The starting design is a 64-residue minibinder made of two helices, set against the flagellar protein FliT from Priestia taiwanensis.

Target sequence: MGIVQQVYEVTKELHELVDAAYEKDNRDAHIESVEALLEKRDALLEQLEPPYSREERMMGLQIVEMNEHVKVGLQRLKQEVKVDIQQLNKQKQHGQKYRNPYGNTSMDGMFLDKRN

Starting sequence: MKEIKEAFEKLKKRLKKLYKRFEEASKKEKNGEANKPFLELIMSEIEIVEIKKDIKILKEELKQ

Predicted starting complex, target first:
């Protein structure tokens, strides 16, 4: 099986995986599965070398098409994590206050212990 | 923290390789070698690596 064909197959697996349903409690495991496939594909992509035959170029178009779905799936995962962080940050601000606008110092500023 | 640092450096190296490959492929495309789908694939991969990096950063932020 040629390298372009192997990239096609793993990209198809990636597309199917990013579209797969998962429970929120399993999201980290799901992301790790996606990352493992991406790493497998990275190794294959490094082996891609021109020139490409007509068949390989046609397959390349299909790979690009599937890769758009992979990108959308990854952005969806990113957004879900981002929403969780936004909820957590709101909880932190709600729980504790005492900040004038300037009082929100950097972590170094929050390490007031270091001034000791 | 060292795990995040190692993962970040790994992704940074991948991005450097992909940008280099993009430049090389672009030269060949300008010379009429008709490698267009694979040029697009390299750009798509750069975007994927950046999204992957963002997810890793966000996941670490969520842990604290």
């Amino acid at each position: 099986m040629g390298i372009v064909q192997q990239v096609y197959e793993v990209t198809k697996e990636l597309h199917e995986l990013v579209d797969a349903a998962y429970e929120k409690d399993n999201r980290d495991a799901h992301i790790e599965s996606v990352e493992a496939l991406l790493e497998k594909r990275d190794a294959l992509l490094e082996q891609l070398e021109p020139p490409y035959s007509r068949e390989e170029r046609m397959m390349g178009l299909q790979i690009v098409e599937m890769n758009e779905h992979v990108k959308v799936g990854l952005q969806r995962l990113k957004q879900e994590v981002k929403v969780d962080i936004q909820q957590l940050n709101k909880q932190k601000q709600h729980g504790q206050k005492y900040r004038n606008p300037y009082g929100n110092t950097s972590m170094d500023g929050m390490f007031l212990d270091k001034r000791n | 923290m060292k795990e995040i640092k190692e993962a970040f450096e790994k992704l940074k190296k991948r991005l450097k390789k992909l940008y280099k490959r993009f430049e090389e492929a672009s030269k060949k495309e300008k010379n009429g070698e008709a490698n267009k789908p694979f040029l697009e694939l390299i750009m798509s991969e750069i975007e994927i690596v950046e999204i992957k990096k963002d997810i890793k950063i966000l996941k670490e932020e969520l842990k604290q």

The binder's second helix lies along FliT's helices, with Phe38, Leu41, Ile48, Ile55 and Leu58 making hydrophobic contacts. Its first helix offers basic side chains to FliT's acidic Glu39, Asp42 and Glu46. All structures and binding effects here are computed, and none is measured. Each step makes swaps in the incumbent, the best binder so far.

What do E40V and L62F do? The binder's Glu40 rests on FliT's Val64, and Leu62 on its Asp84 and Ile85.

Result: The pair comes out behind in the prediction. Val40 still meets FliT's Val64, while Phe62 keeps only Ile85. The ring may fit poorly, but neither swap is tested alone.

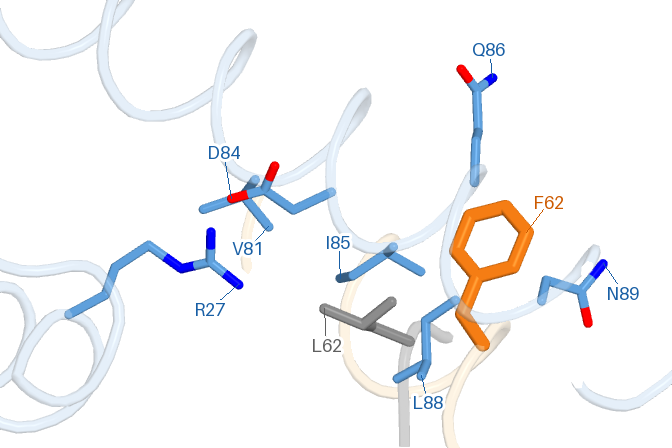
L62F near FliT's Asp84 and Ile85, with the old side chain gray, the new one orange and target residues blue. Each close-up shows one of several predicted models, with close polar atoms joined by dashes; the text counts only contacts that most of the models share.

How about K10G with L58D? Lys10 forms a salt bridge with FliT's Glu39, and Leu58 lies against its Lys78, Val81, Lys82 and Ile85.

Result: A weaker binder is expected. Gly10 loses the bridge. Asp58 gains one to FliT's Lys82, but puts a charge beside Val81 and Ile85, which is probably costly.

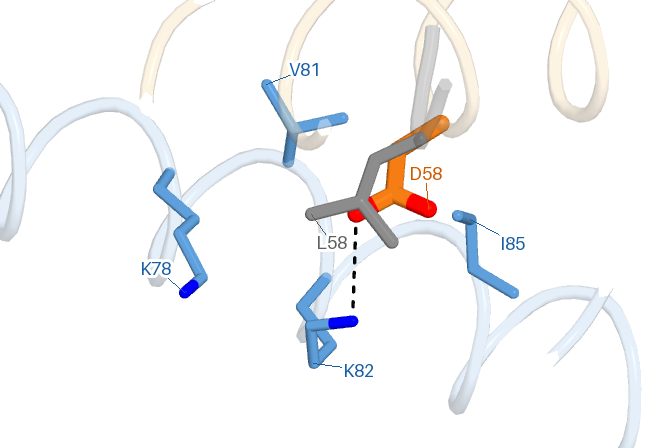
L58D among FliT's Lys78, Val81, Lys82 and Ile85.

What follows from I51T and I55Y? Ile51 touches FliT's Leu74 and Gln75, and Ile55 its Ile31, Leu74 and Lys78.

Result: The variant comes out far behind in the prediction, with no reliable placement on the target. Small, polar threonine and bulky tyrosine may both be ill suited to this hydrophobic patch.

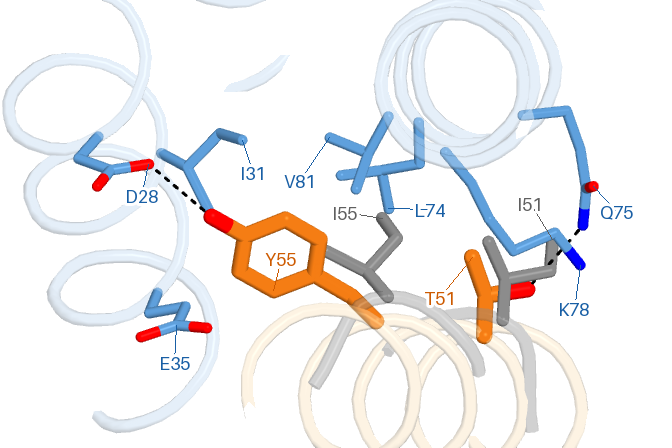
I55Y and I51T near FliT's Ile31, Leu74, Gln75 and Lys78.

Where do L58I and E61K lead? Leu58 sits on the FliT patch around Val81, while Glu61 only grazes its Ile85.

Result: This is expected to be a weaker binder. Ile58 loses FliT's Lys78, and Lys61 remains peripheral. Isoleucine's branching may fit less well, or the charge reversal may matter.

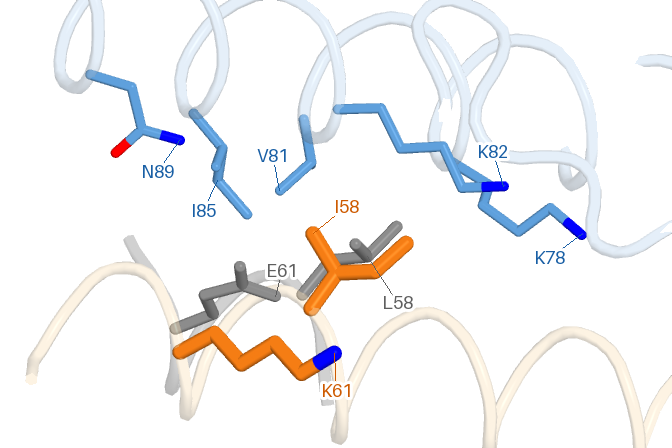
L58I and E61K near FliT's Lys78, Val81, Lys82 and Ile85.

And L58I with K17G and K59R? Leu58 has the same partners, Lys17 bridges to FliT's Glu46, and Lys59 bridges to its Asp28 while touching Ile31 and Val81.

Result: The trio comes out behind in the prediction. Ile58 keeps leucine's partners this time, and Arg59 adds a bridge to FliT's Glu35 but leaves Val81. Gly17 loses its bridge and may also loosen the helix.

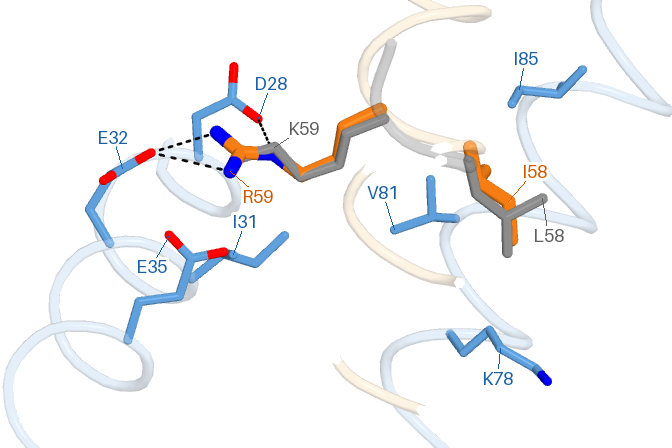
L58I and K59R near FliT's Asp28, Ile31, Glu35 and Val81.

What does S44Q do alone? Ser44 hydrogen-bonds to FliT's Asn67.

Result: The variant is expected to be a stronger binder and becomes the incumbent. Gln44 keeps that bond, adds hydrogen bonds to FliT's Glu68 and the backbone of Val64, and nestles against Val64 and Asn67. The longer side chain apparently reaches partners that serine cannot.

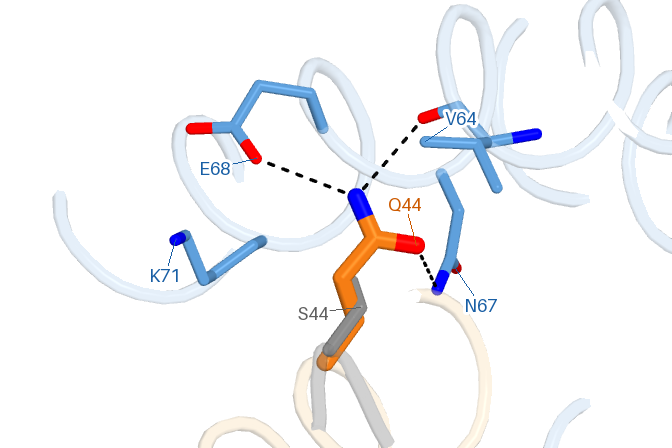
S44Q beside FliT's Val64, Asn67 and Glu68.

What about K28M and E47K? Lys28 now pairs with FliT's Glu49, and Glu47 with its Lys71.

Result: They come out about level in the prediction, and the incumbent stays. Both salt bridges go, though Met28 touches FliT's Pro50 and Lys47 still leans on Lys71. Those bridges may be worth little, or the new packing may compensate.

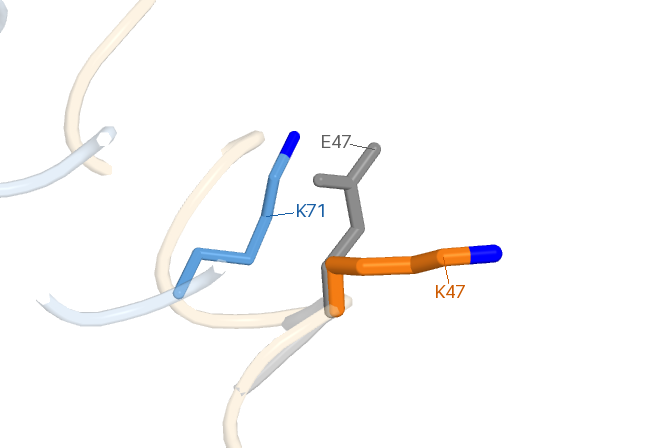
E47K beside FliT's Lys71.

How do Q44A, I48V and D54E fare? Gln44 holds its hydrogen bonds, Ile48 contacts FliT's Leu38, Lys71 and Leu74, and Asp54 bridges to its Lys78.

Result: A much weaker binder is expected, and its position on FliT is uncertain. Alanine cannot make glutamine's side-chain bonds and valine may leave a gap, but the blame cannot be divided.

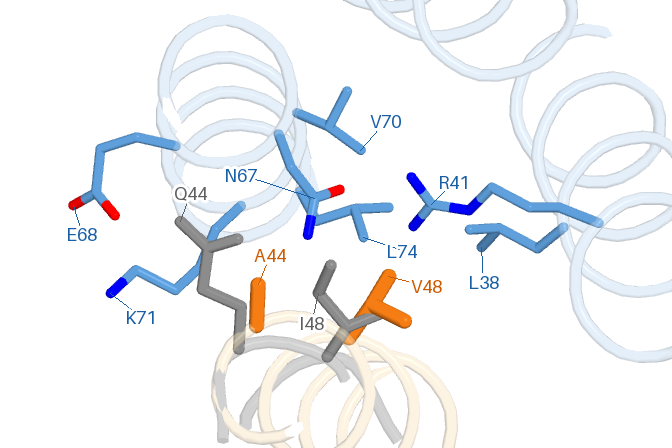
I48V and Q44A, laid onto the earlier design's pose, near FliT's Leu38, Asn67, Glu68 and Leu74.

What comes of F38L, E47D and I55L? Phe38 fills a site formed by FliT's Val4, Leu48, Tyr52, Glu56 and Gly60. Glu47 pairs with the target's Lys71, and Ile55 touches its Ile31 and Lys78.

Result: These come out behind in the prediction. Asp47 keeps its bridge, but Leu38 only brushes FliT's Leu48 and Tyr52, and Leu55 loses Ile31. Thinner packing is the likely cause.

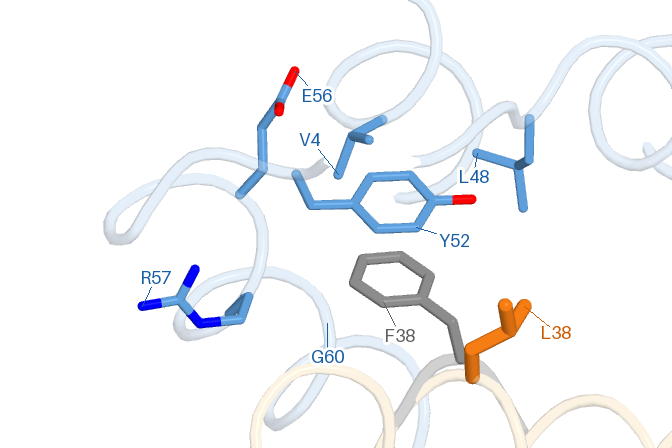
F38L near FliT's Val4, Leu48, Tyr52 and Gly60.

What happens with K56M? Lys56 forms a salt bridge with FliT's Glu35.

Result: Predicted binding is about unchanged, and the swap is not kept. Met56 has no lasting target contact, so this bridge seems dispensable.

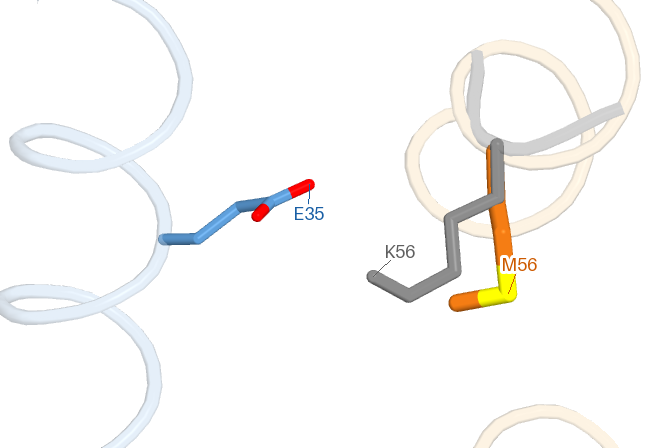
K56M near FliT's Glu35.

What do K10N and Q44H bring? Lys10 pairs with FliT's Glu39, and Gln44 bonds to its Val64, Asn67 and Glu68.

Result: The variant is expected to be a weaker binder. Asn10 loses contact, and His44 keeps only the hydrogen bond to FliT's Glu68. A rigid ring probably cannot match glutamine's geometry, though the lost bridge may contribute.

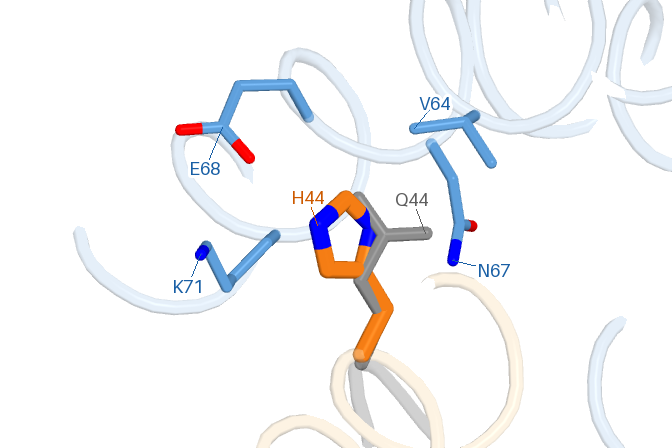
Q44H beside FliT's Val64, Asn67 and Glu68.

How about A34R, L41R and Q64F? Ala34 touches FliT's Arg57, Leu41 sits against its Leu45, Ile63 and Asn67, and the terminal Gln64 skims its Leu88 and Lys92.

Result: The prediction puts this far behind, with no dependable arrangement of the complex. Arg41 would push a charge into a hydrophobic site, and Arg34 could repel FliT's Arg57. Either might explain it.

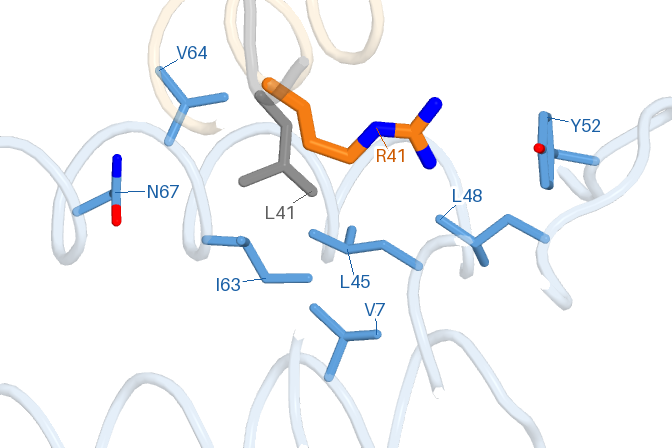
L41R near FliT's Leu45, Ile63 and Asn67.

What does E33G do? Glu33 has no persistent contact with FliT.

Result: It comes out roughly even in the prediction and is set aside. Gly33 just brushes FliT's Arg57, consistent with a position outside the main interface.

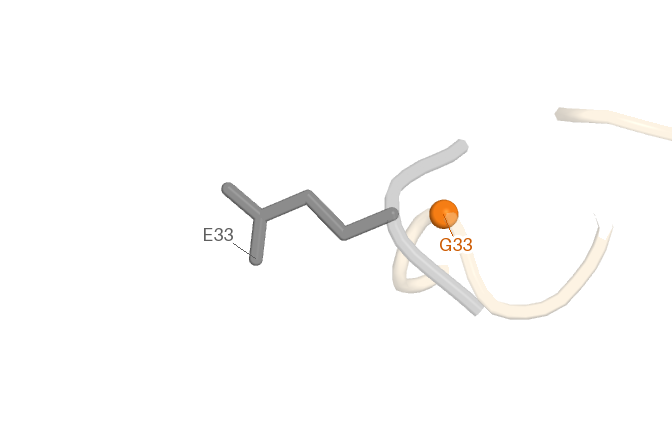
E33G, with no target residue close enough to be drawn.

What of I51L, E61L and L62A? Ile51 touches FliT's Leu74, Gln75 and Lys78. Glu61 meets its Ile85, and Leu62 its Asp84 and Ile85.

Result: Similar binding is expected, so the incumbent remains. Leu51 keeps FliT's Leu74 and Gln75, Leu61 hardly reaches Ile85, and Ala62 still touches it. The helix end seems tolerant, unless gains and losses cancel.

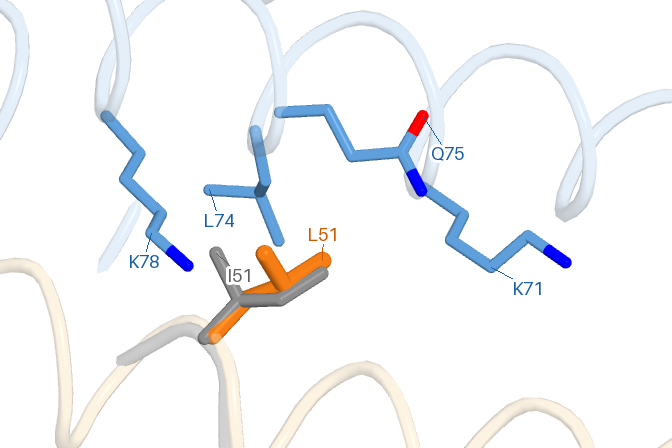
I51L near FliT's Leu74, Gln75 and Lys78.

Where do M1S and E40L take us? Met1 makes no regular target contact, and Glu40 rests on FliT's Val64.

Result: The pair comes out ahead in the prediction, and both swaps carry forward. Ser1 stays clear of FliT, while Leu40 gives its Val64 a hydrophobic partner, the likelier source of the gain. Valine here was in a losing pair earlier, so either its shorter reach or the accompanying L62F may have mattered.

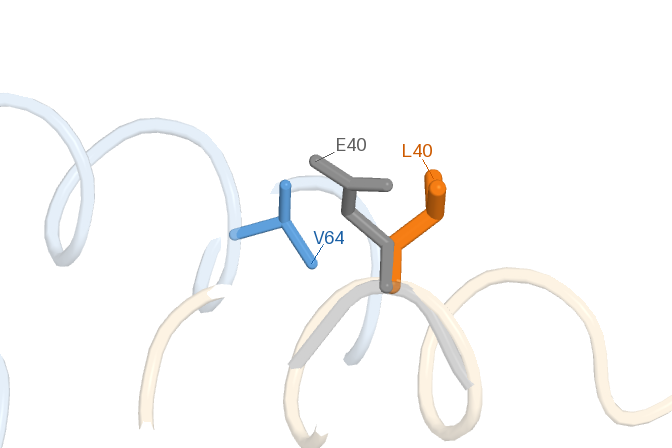
E40L beside FliT's Val64.

What do R21K, N35L and I51L do together? Arg21 hydrogen-bonds to the backbone of FliT's Leu45 and Leu48 and touches Glu46. Asn35 lies on the target's Tyr52, and Ile51 on its Leu74, Gln75 and Lys78.

Result: A stronger binder is expected, and all three enter the incumbent. Lys21 bridges to FliT's Glu49, Leu35 covers its Pro50 and Tyr52, and Leu51 trades Lys78 for Lys71. The binder's Phe22 and Leu11 gain contacts, while its Lys10 and Arg14 lose bridges to FliT's Glu39 and Asp42. Better hydrophobic cover of the target's loop may be responsible, though no swap is isolated.

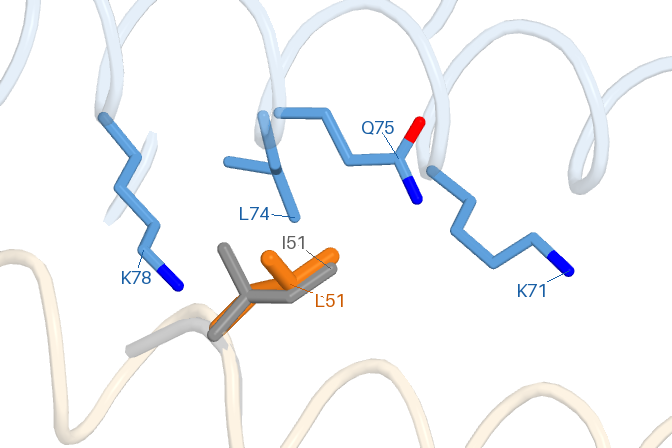
I51L near FliT's Lys71, Leu74 and Gln75.

What happens with E45I and D54N? Glu45 bridges to FliT's Arg41, hydrogen-bonds to Asn67 and touches Leu45, while sitting near the like-charged Asp42. Asp54 pairs with the target's Lys78.

Result: The variant comes out far behind in the prediction and docks differently. Ile45 now meets FliT's Val34, Glu35 and Leu38, and Asn54 only grazes Ile85. One or both acids probably help fix the helix in place.

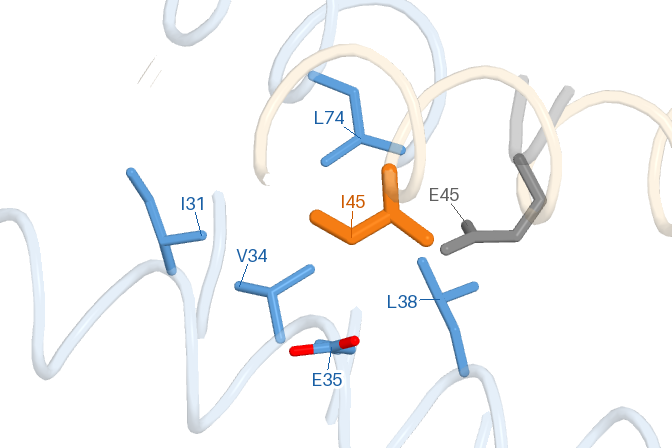
E45I near FliT's Val34, Glu35 and Leu38, with the old binder laid onto the new pose.

The best design overall carries M1S, R21K, N35L, E40L, S44Q and I51L. It comes out far ahead of the start in the prediction, and its interface is modelled with confidence.

Final sequence: SKEIKEAFEKLKKRLKKLYKKFEEASKKEKNGEALKPFLLLIMQEIEIVELKKDIKILKEELKQ

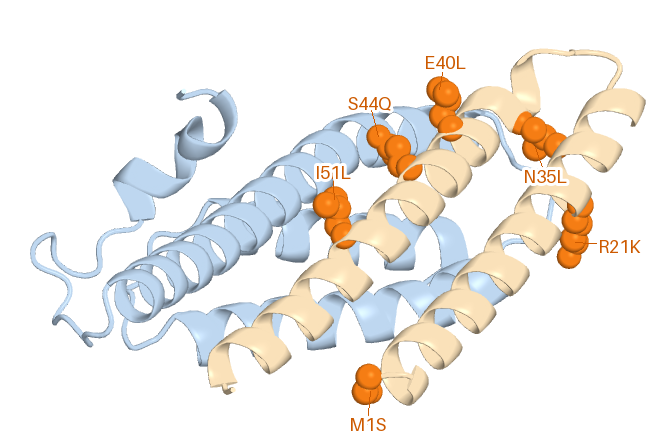
The final complex, with FliT pale blue, the binder pale orange and side chains that differ from the start as orange spheres.

So what does FliT want? The predictions favor a hydrophobic stripe along the binder's second helix: an aromatic ring at 38, leucines at 41 and 58, and isoleucines at 48 and 55. They also favor leucines at 35, 40 and 51, though these, like the stripe, were tested only in combinations. The clearest single lesson is glutamine at 44, reaching FliT's Val64, Asn67 and Glu68. Acids at 45 and 54, facing the target's Arg41 and Lys78, look worth keeping, as do basic residues facing its Glu46 and Glu49. Binder positions 33 and 56 appear more forgiving. The predictions argue against putting charges into the stripe, shrinking or greatly enlarging its side chains, and removing both anchoring acids.